Endoribonuclease YbeY presents a binder with a mixed chemical problem. The surface considered here includes a proline-rich loop, a helix bearing both charged and aromatic side chains, and strands where acidic residues lie beside nonpolar ones. A binder must cover the nonpolar groups while leaving the polar ones with partners or access to water.

Target sequence: MEPLIDIEIEEDGWLDVLPDAQIVVETGIQAVFKAIEFNDQVDIVVLLCDDKEMKALNKEYRQKDAPTNVLSFPAPKMPGIAHLGDMALGLETCVREAKEQQKTLKNHVLHLSIHGALHLLGYDHMNDEDANEMENLERDILKTLNVADPYGPDHANG

Starting binder, an 84-residue minibinder: EIEEIIENPDDIDEDEMEEVFDRMKELLKKFYQGSGYDDDHQEELVELMEIAQKHPDLLDLIEKKGSELSDRLLKFSFRRYANQ

Computed backbone of the complex, before any changes:
């Protein structure tokens, strides 16, 4: 079952650096739903933001006064509502990270869309076992999209 | 008072609509921050969303306030609920 994905471009600079941003985000989310064989009809909202907007969201809802690359907000369960939740991507942080990690912005955004969608579906990384499960799933999904392992040594500089 | 609004939802004024919006935002914030959100909070949020669904002026208020960055998550949650 394909999710209904509603993408709102809050920061037009996204289209300057990644003209197909909507398709990239949709591809990542759809690949997650295919990989876990999710069968319920749900919708997702994605906000393509700048760092200022990400910092405000992070401060208000996570008590962290800093920008970040992706935020996921799983919806509270509501009777008769098929809204899975919302995610937001921050332009400047995503661009900087892609450059620092020597990957294309497309592949970085694809990975972050997969990561965010898994969070909306209830995966988390609160402990090492859950983090390993989530990361392995991310690697497997990206492999189906011919994208290099984001957690591999070729992308680690530290 | 939110309890009185929930008990008498048909006749709410502008101040009461703001109170409903502020309470929904507080509940959503508690949910995402993990600050003791329980089944009573969940039931209250459902009740407030049902009130908002039936009041076009409250939906308009949510849409207007949702233009402010910090309130966007509440706007998107209600947009989907209101279009049911």
């Amino acid at each position: 079952m394909e999710p209904l994905i509603d993408i709102e471009i809050e920061e037009d600079g996204w289209l300057d650096v990644l003209p197909d941003a909507q398709i990239v985000v949709e591809t990542g989310i759809q690949a997650v739903f295919k990989a876990i064989e999710f069968n319920d009809q749900v919708d997702i909202v994605v906000l393509l933001c700048d760092d200022k907007e990400m910092k405000a969201l992070n401060k208000e809802y996570r008590q962290k006064d800093a920008p970040t690359n992706v935020l996921s907000f799983p919806a509270p369960k509501m009777p008769g509502i098929a809204h899975l939740g919302d995610m937001a991507l921050g332009l400047e942080t995503c661009v900087r990270e892609a450059k620092e990690q020597q990957k294309t912005l497309k592949n970085h955004v694809l990975h972050l869309s997969i990561h965010g969608a898994l969070h909306l579906l209830g995966y988390d990384h609160m402990n090492d076992e859950d983090a390993n499960e989530m990361e392995n799933l991310e690697r497997d999904i990206l492999k189906t999209l011919n994208v290099a392992d984001p957690y591999g040594p070729d992308h680690a500089n530290g | 008072e939110i309890e009185e609004i929930i008990e008498n939802p048909d006749d709410i004024d502008e101040d009461e609509m703001e109170e409903v919006f502020d309470r929904m935002k507080e509940l959503l914030k508690k949910f995402y921050q993990g600050s003791g959100y329980d089944d009573d909070h969940q039931e209250e949020l459902v009740e407030l969303m049902e009130i908002a669904q039936k009041h076009p002026d409250l939906l308009d208020l949510i849409e207007k306030k949702g233009s402010e960055l910090s309130d966007r998550l509440l706007k998107f949650s209600f947009r989907r609920y209101a279009n049911q």

Every structure and outcome below is inferred from computer predictions rather than measured. Each variant is compared with the baseline, the best design up to that point. Replacements are always in the binder, and YbeY residues are marked as the target's.

## Variant 1: positions 33 and 71

The first variant is p.Gln33Glu + p.Asp71Arg. Gln33, in helix 2, hydrogen-bonds to the backbone of target Glu60 and touches target Gln63, while the loop residue Asp71 has no consistent partner. Predicted binding is weaker than that of the baseline. No reliable pose emerges. Glutamate cannot donate the amide's hydrogen bond and brings negative charge near target Glu60, a plausible cost, though either replacement could be responsible.

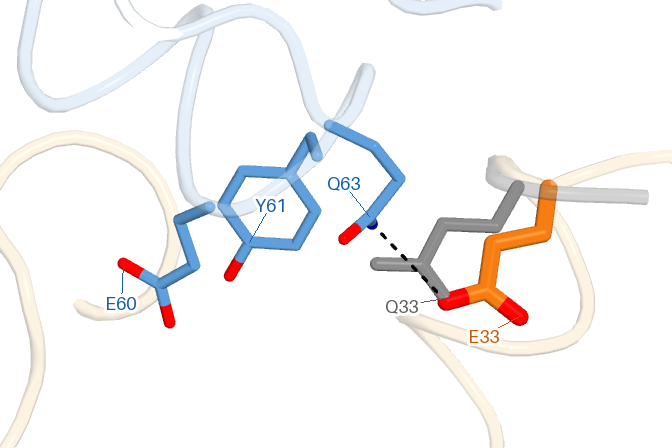
Close-up of p.Gln33Glu with target Glu60, Tyr61 and Gln63, showing the old side chain in gray, the new one in orange and the target's residues in blue. Dashes in these pictures mark polar contacts in a single prediction; the text counts only contacts that most of the models share.

## Variant 2: positions 28 and 42

In p.Leu28Phe + p.Gln42Leu, the helix 2 leucine being replaced rests on target Pro76, and the helix 3 glutamine hydrogen-bonds to the backbone of target Lys77. The pair renders the binder less sticky toward the target in the model. Phe28 still meets the proline, but Leu42 only grazes the loop and cannot make the hydrogen bond. Binder Lys25 also loses its salt bridge to target Glu60. The missing polar contacts may account for the decline.

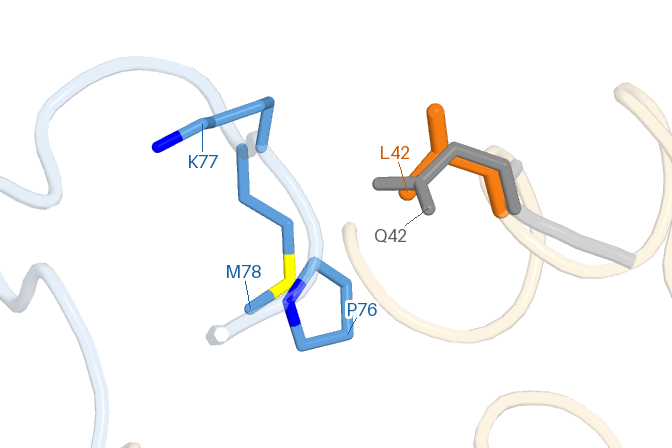
Close-up of p.Gln42Leu with target Pro76, Lys77 and Met78.

## Variant 3: positions 45 and 76

Leu45, in helix 3, lies against target Pro76 and Met78, and Phe76, in helix 5, covers target Glu8, Val45 and Leu47. If the binder undergoes p.Leu45Gln + p.Phe76Met, its complex is expected to form far less readily. The model cannot place this variant with confidence. One nonpolar contact receives a polar amide and another trades a rigid ring for a flexible chain, so both may suffer.

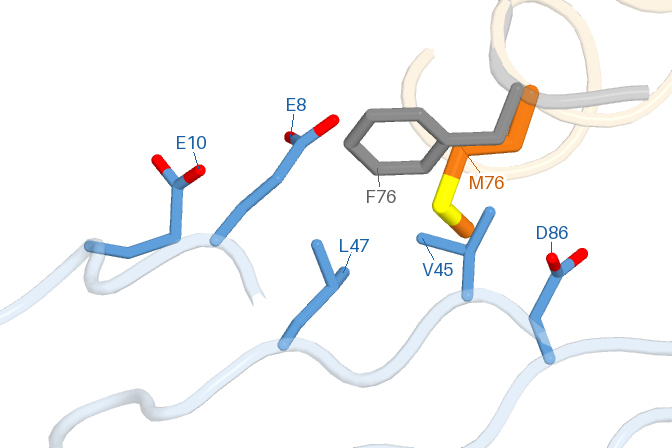
Close-up of p.Phe76Met with target Glu8, Glu10, Val45, Leu47 and Asp86.

## Variant 4: positions 42 and 70

The pair p.Gln42Tyr + p.Ser70Gln alters the glutamine bonded to the backbone of target Lys77 and a loop serine that touches target Glu60 and bonds through its own backbone to target Tyr61. Computed binding falls below that of the baseline. Both hydrogen bonds survive, and Gln70 gives up only the contact with target Glu60. The contacts do not clearly explain the result.

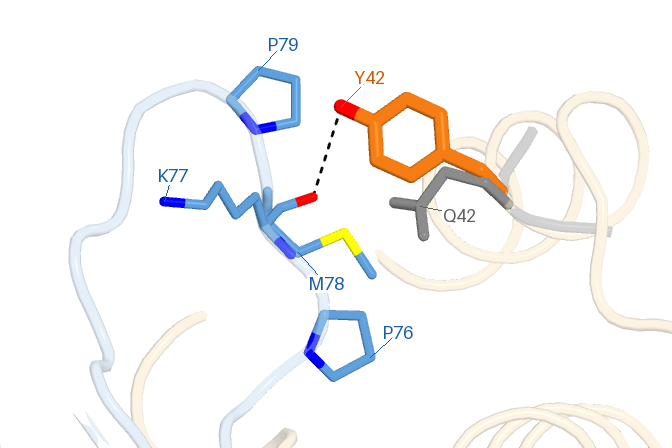
Close-up of p.Gln42Tyr with target Pro76, Lys77, Met78 and Pro79.

## Variant 5: positions 31 and 76

Phe31, in helix 2, leans on target Ala75 and Pro76, while Phe76 sits on the target's strands. Combining p.Phe31Glu + p.Phe76Trp makes the binder less sticky by prediction. Its pose is uncertain. A carboxylate is probably a poor partner for alanine and proline, and tryptophan may be too bulky for the strand patch, but the effects cannot be separated.

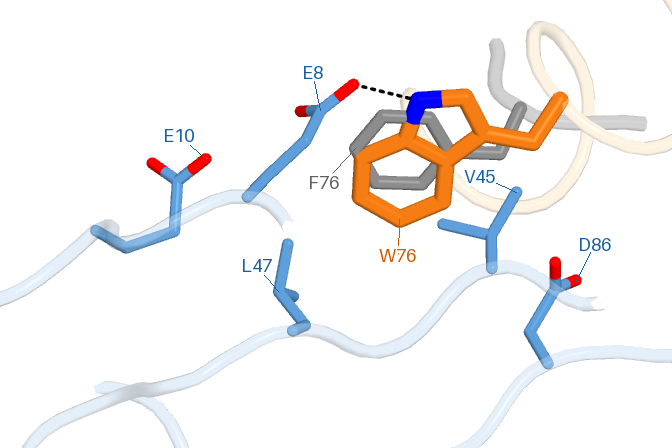
Close-up of p.Phe76Trp with target Glu8, Glu10, Val45, Leu47 and Asp86.

## Variant 6: position 45

The single replacement p.Leu45Asn changes the leucine lying on target Pro76 and Met78. The complex is predicted to form far less readily. Again no dependable pose is found, and here one residue is responsible. Asparagine resembles leucine in size, so the likely fault is its polar amide facing side chains that offer little hydrogen bonding in exchange for lost water.

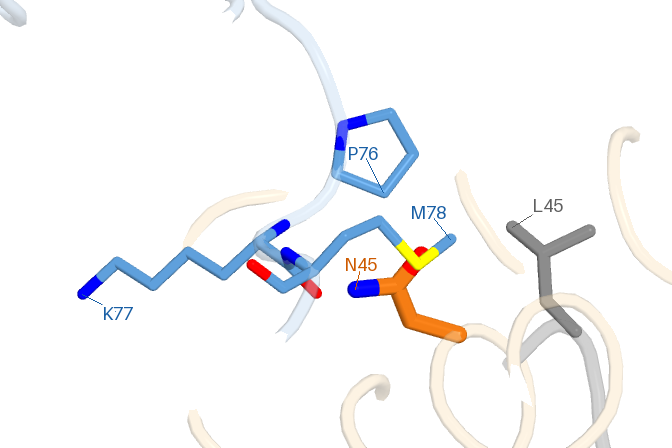
Close-up of p.Leu45Asn with target Pro76, Lys77 and Met78, the variant being laid onto the earlier design's pose.

## Variant 7: positions 31 and 81

In p.Phe31His + p.Tyr81Ile, the outgoing rings are Phe31, on target Ala75 and Pro76, and Tyr81 of helix 5, on target Ile81. Predicted binding is far stronger than that of the baseline, and both replacements are carried forward.

His31 preserves the ring contacts and adds a hydrogen bond to the backbone of target Pro74, while binder Ile81 settles against target Met78. Binder Tyr32 loses its own bond to target Pro74 but gains contact with target Pro76, and binder Asp71 now bonds to target Tyr61. Histidine plausibly suits a loop that offers both nonpolar surface and exposed backbone, although the credit belongs to the pair.

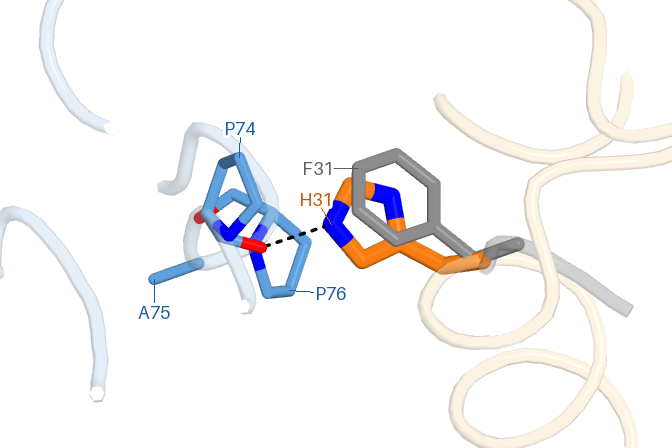
Close-up of p.Phe31His with target Pro74, Ala75 and Pro76.

## Variant 8: position 80

In the new baseline, Arg80 of helix 5 hydrogen-bonds to target His83 and forms a salt bridge with target Asp86. The replacement p.Arg80Lys leaves the modelled binder far less sticky. Lys80 touches target Asp43 and His83 but makes neither polar interaction. Positive charge alone is apparently insufficient: arginine's longer reach and broad guanidinium group probably let it engage partners that lysine misses.

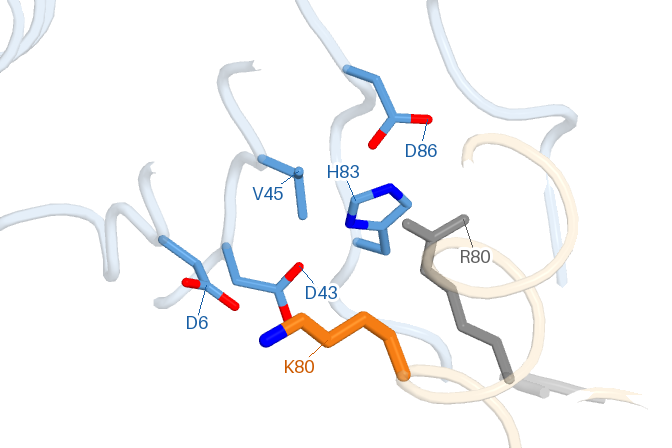
Close-up of p.Arg80Lys with target Asp6, Asp43, Val45, His83 and Asp86.

## Variant 9: position 49

Met49, in helix 3, contacts target Met78 and Ile81. With p.Met49Val, the complex is expected to form more readily, and this variant becomes the baseline. Val49 fits against target Met78 and Pro79, binder Glu50 also reaches that proline, and binder Tyr32 gains target Ala75. A compact, branched side chain may let the loop nestle closer while still providing nonpolar cover.

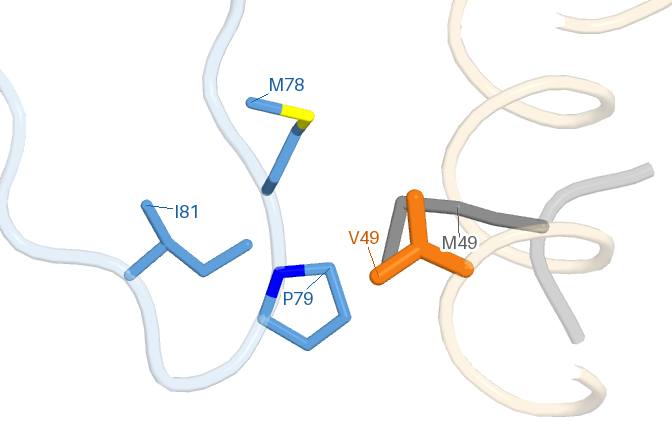
Close-up of p.Met49Val with target Met78, Pro79 and Ile81.

## Variant 10: positions 45 and 74

The variant p.Leu45Met + p.Leu74Tyr replaces the leucine on target Pro76 and Met78, along with a helix 5 leucine that only brushes target Tyr61. Its computed binding is far weaker than the baseline's. Tyr74 hydrogen-bonds to target Tyr61, but the pose shifts: Met45 retains only target Met78, and binder Tyr32 and Val49 lose contacts with the loop. The new bond seems not to repay the disturbed fit.

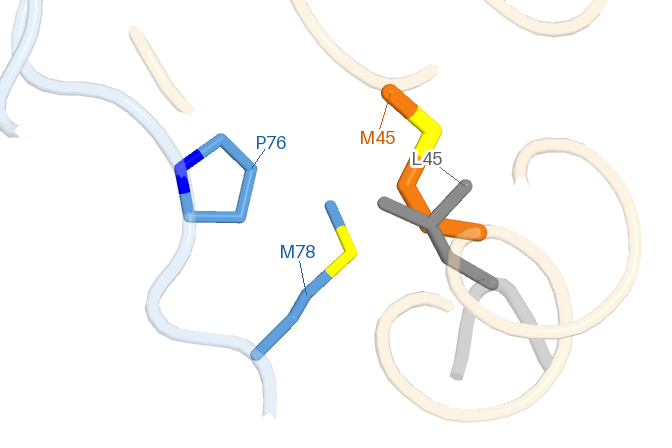
Close-up of p.Leu45Met with target Pro76 and Met78.

## Variant 11: positions 33 and 72

Gln33 now rests on target Tyr61, and Arg72, in helix 5, forms salt bridges with target Glu8 and Glu10. Together, p.Gln33Glu + p.Arg72Gln render the binder far less sticky in the prediction. Glu33 keeps the tyrosine contact and bonds to target Gln63, but Gln72 scarcely reaches target Glu10, and packing along the loop thins. Both replacements make the binder more negative, which may be unfavorable against this acidic surface.

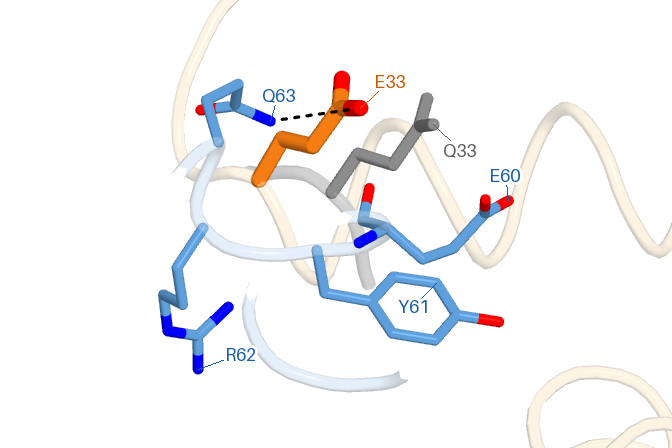
Close-up of p.Gln33Glu with target Glu60, Tyr61, Arg62 and Gln63.

## Variant 12: position 49

The replacement p.Val49Ala shortens the side chain lying on target Met78 and Pro79. The modelled complex forms far less readily. Ala49 makes only a glancing contact with the methionine, and binder Glu50 leaves the proline. The three residues seen here suggest an optimum in size, with methionine longer than needed and alanine too small to fill the space.

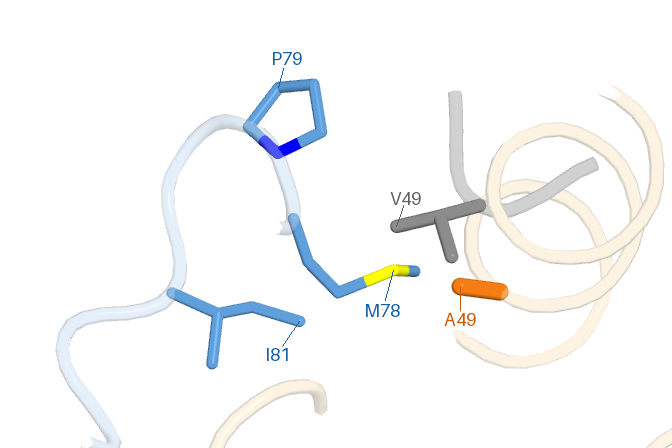
Close-up of p.Val49Ala with target Met78, Pro79 and Ile81.

## Variant 13: position 45

With p.Leu45Phe, an aromatic ring takes the place of the leucine on target Pro76 and Met78. Predicted binding is far weaker than that of the baseline. Phe45 touches both residues, yet binder Tyr32 loses target Ala75 and Pro76, and binder Val49 loses target Pro79. The ring may prop the loop away from its other partners. Since asparagine also fares badly, this position appears to require both nonpolar character and the proper shape.

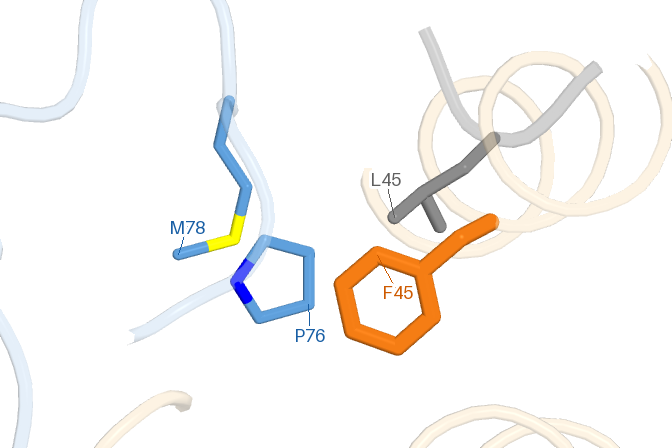
Close-up of p.Leu45Phe with target Pro76 and Met78.

## Variant 14: positions 45 and 53

The pair p.Leu45Tyr + p.Gln53Tyr changes the same leucine and a helix 3 glutamine that hydrogen-bonds to the backbone of target Pro79. It makes the binder less sticky by computation. Tyr45 keeps the leucine's partners, but Tyr53 finds no lasting contact, and binder His31 and Tyr32 both lose target Ala75. Crowding at position 45 and the missing hydrogen bond are each plausible causes.

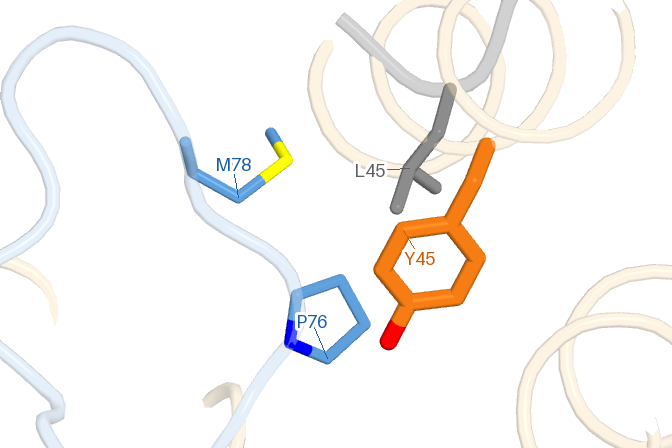
Close-up of p.Leu45Tyr with target Pro76 and Met78.

## Variant 15: positions 50 and 72

Glu50, in helix 3, touches target Pro79, and Arg72 pairs with target Glu8 and Glu10. If the binder undergoes p.Glu50Asp + p.Arg72Gln, its complex is expected to form about as readily, so the baseline stands. Asp50 just grazes the proline, while Gln72 hydrogen-bonds to target Glu10. The salt bridges of Arg72 thus seem dispensable in this setting, which points toward Glu33 in variant 11, though that replacement is not tested alone.

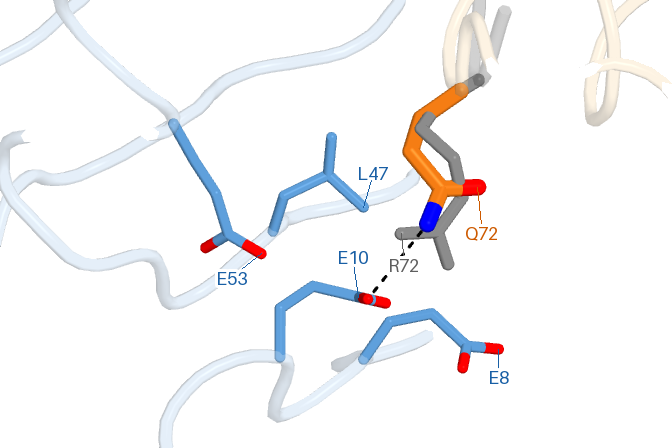
Close-up of p.Arg72Gln with target Glu8, Glu10, Leu47 and Glu53.

## Variant 16: positions 29 and 31

In p.Lys29His + p.His31Met, both replacements fall in helix 2. Lys29 lies along target Glu60 and Tyr61, forming a salt bridge with the former, while His31 bonds to the backbone of target Pro74 and covers target Ala75 and Pro76. Computed binding is far below the baseline's. His29 retains the packing but exchanges the salt bridge for a hydrogen bond, and Met31 holds only target Pro76. Either loss could matter.

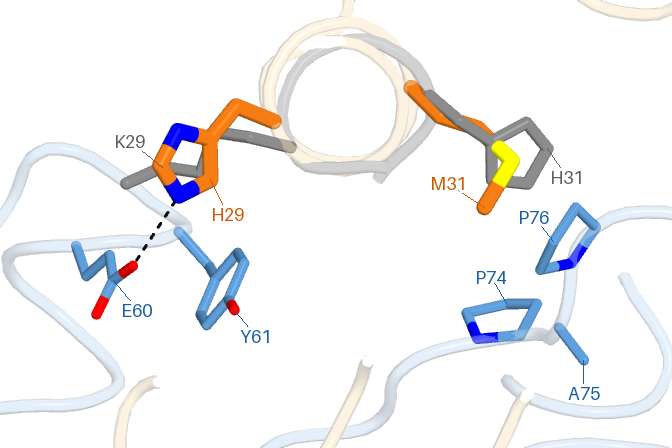
Close-up of p.Lys29His + p.His31Met with target Glu60, Tyr61, Pro74, Ala75 and Pro76, the old binder being laid onto the new pose.

## Variant 17: position 31

Taken alone, p.His31Met removes the ring that meets target Pro74, Ala75 and Pro76. The binder is predicted to become far less sticky. Met31 again touches only target Pro76, and although binder Tyr32 takes over the bond to target Pro74, it loses other loop contacts. This replacement could therefore explain variant 16 by itself. Of the residues tried here, only histidine combines a flat ring with a hydrogen-bond donor, which is probably its advantage.

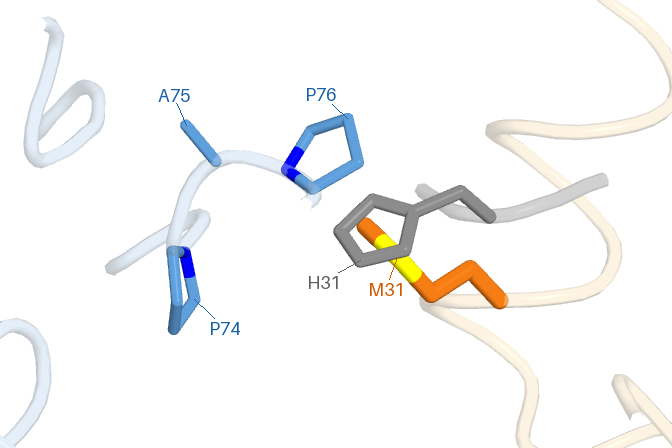
Close-up of p.His31Met with target Pro74, Ala75 and Pro76.

## Variant 18: positions 50 and 73

The variant p.Glu50Arg + p.Leu73Ile changes the glutamate beside target Pro79 and a helix 5 leucine that contacts target Tyr61, Phe73 and Asp86. Its complex is expected to form more readily, and both replacements are retained. Ile73 keeps those partners and adds target Leu57, whereas Arg50 hardly meets the proline. Isoleucine's branching may fill the nonpolar patch better, and the charge reversal may suit an acidic target, but neither effect is isolated.

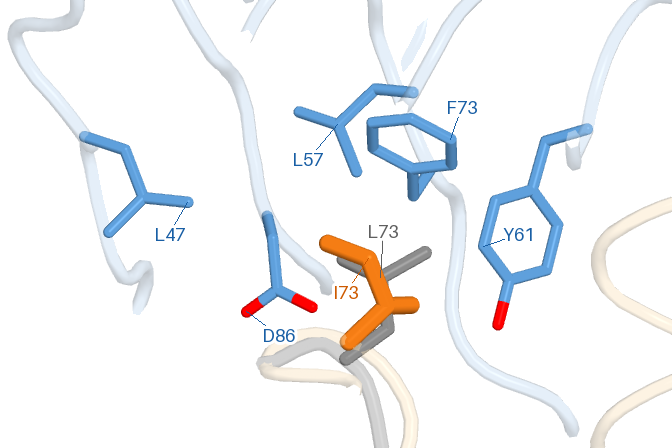
Close-up of p.Leu73Ile with target Leu47, Leu57, Tyr61, Phe73 and Asp86.

## What the target favors

The best design overall is variant 18, which carries p.Phe31His + p.Met49Val + p.Glu50Arg + p.Leu73Ile + p.Tyr81Ile. Its interface is modelled with confidence, and its predicted binding is far stronger than that of the starting binder.

Final sequence: EIEEIIENPDDIDEDEMEEVFDRMKELLKKHYQGSGYDDDHQEELVELVRIAQKHPDLLDLIEKKGSELSDRILKFSFRRIANQ

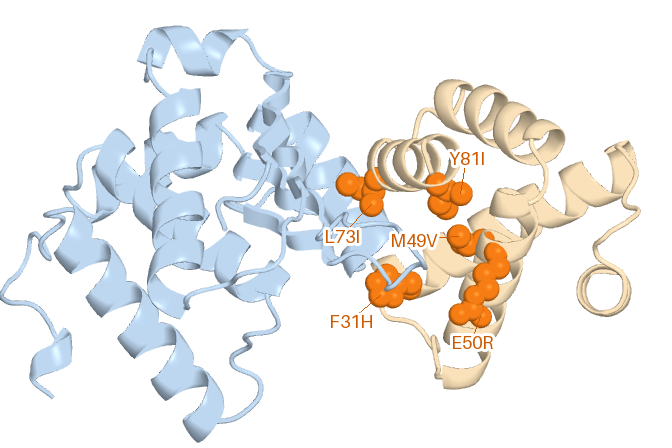
The whole final complex, with the target in pale blue, the binder in pale orange and the side chains that differ from the start as orange spheres.

The predictions favor, above all, a close fit around the target loop from Pro74 to Pro79. The best-supported choices in the binder are histidine at 31 for ring packing and a backbone hydrogen bond, leucine at 45, and valine at 49. Binder Tyr32 spans this loop and target Tyr61, and often loses loop contacts in the poorer variants. Glutamines at 33, 42 and 53 bond to the target's backbone, though they are changed only in combinations.

On helix 5, the predictions favor arginine over lysine at 80, near target Asp43, His83 and Asp86. With less certainty, they favor isoleucine at 73 and 81 and phenylalanine at 76 over the target's nonpolar patches, while position 72 can tolerate a neutral amide.

The choices they disfavor are polar or bulky residues at 45, alanine at 49, methionine at 31 and, probably, an acid at 33 beside target Glu60. Even a replacement that keeps its own contacts is best avoided if it loosens its neighbors' hold on the loop.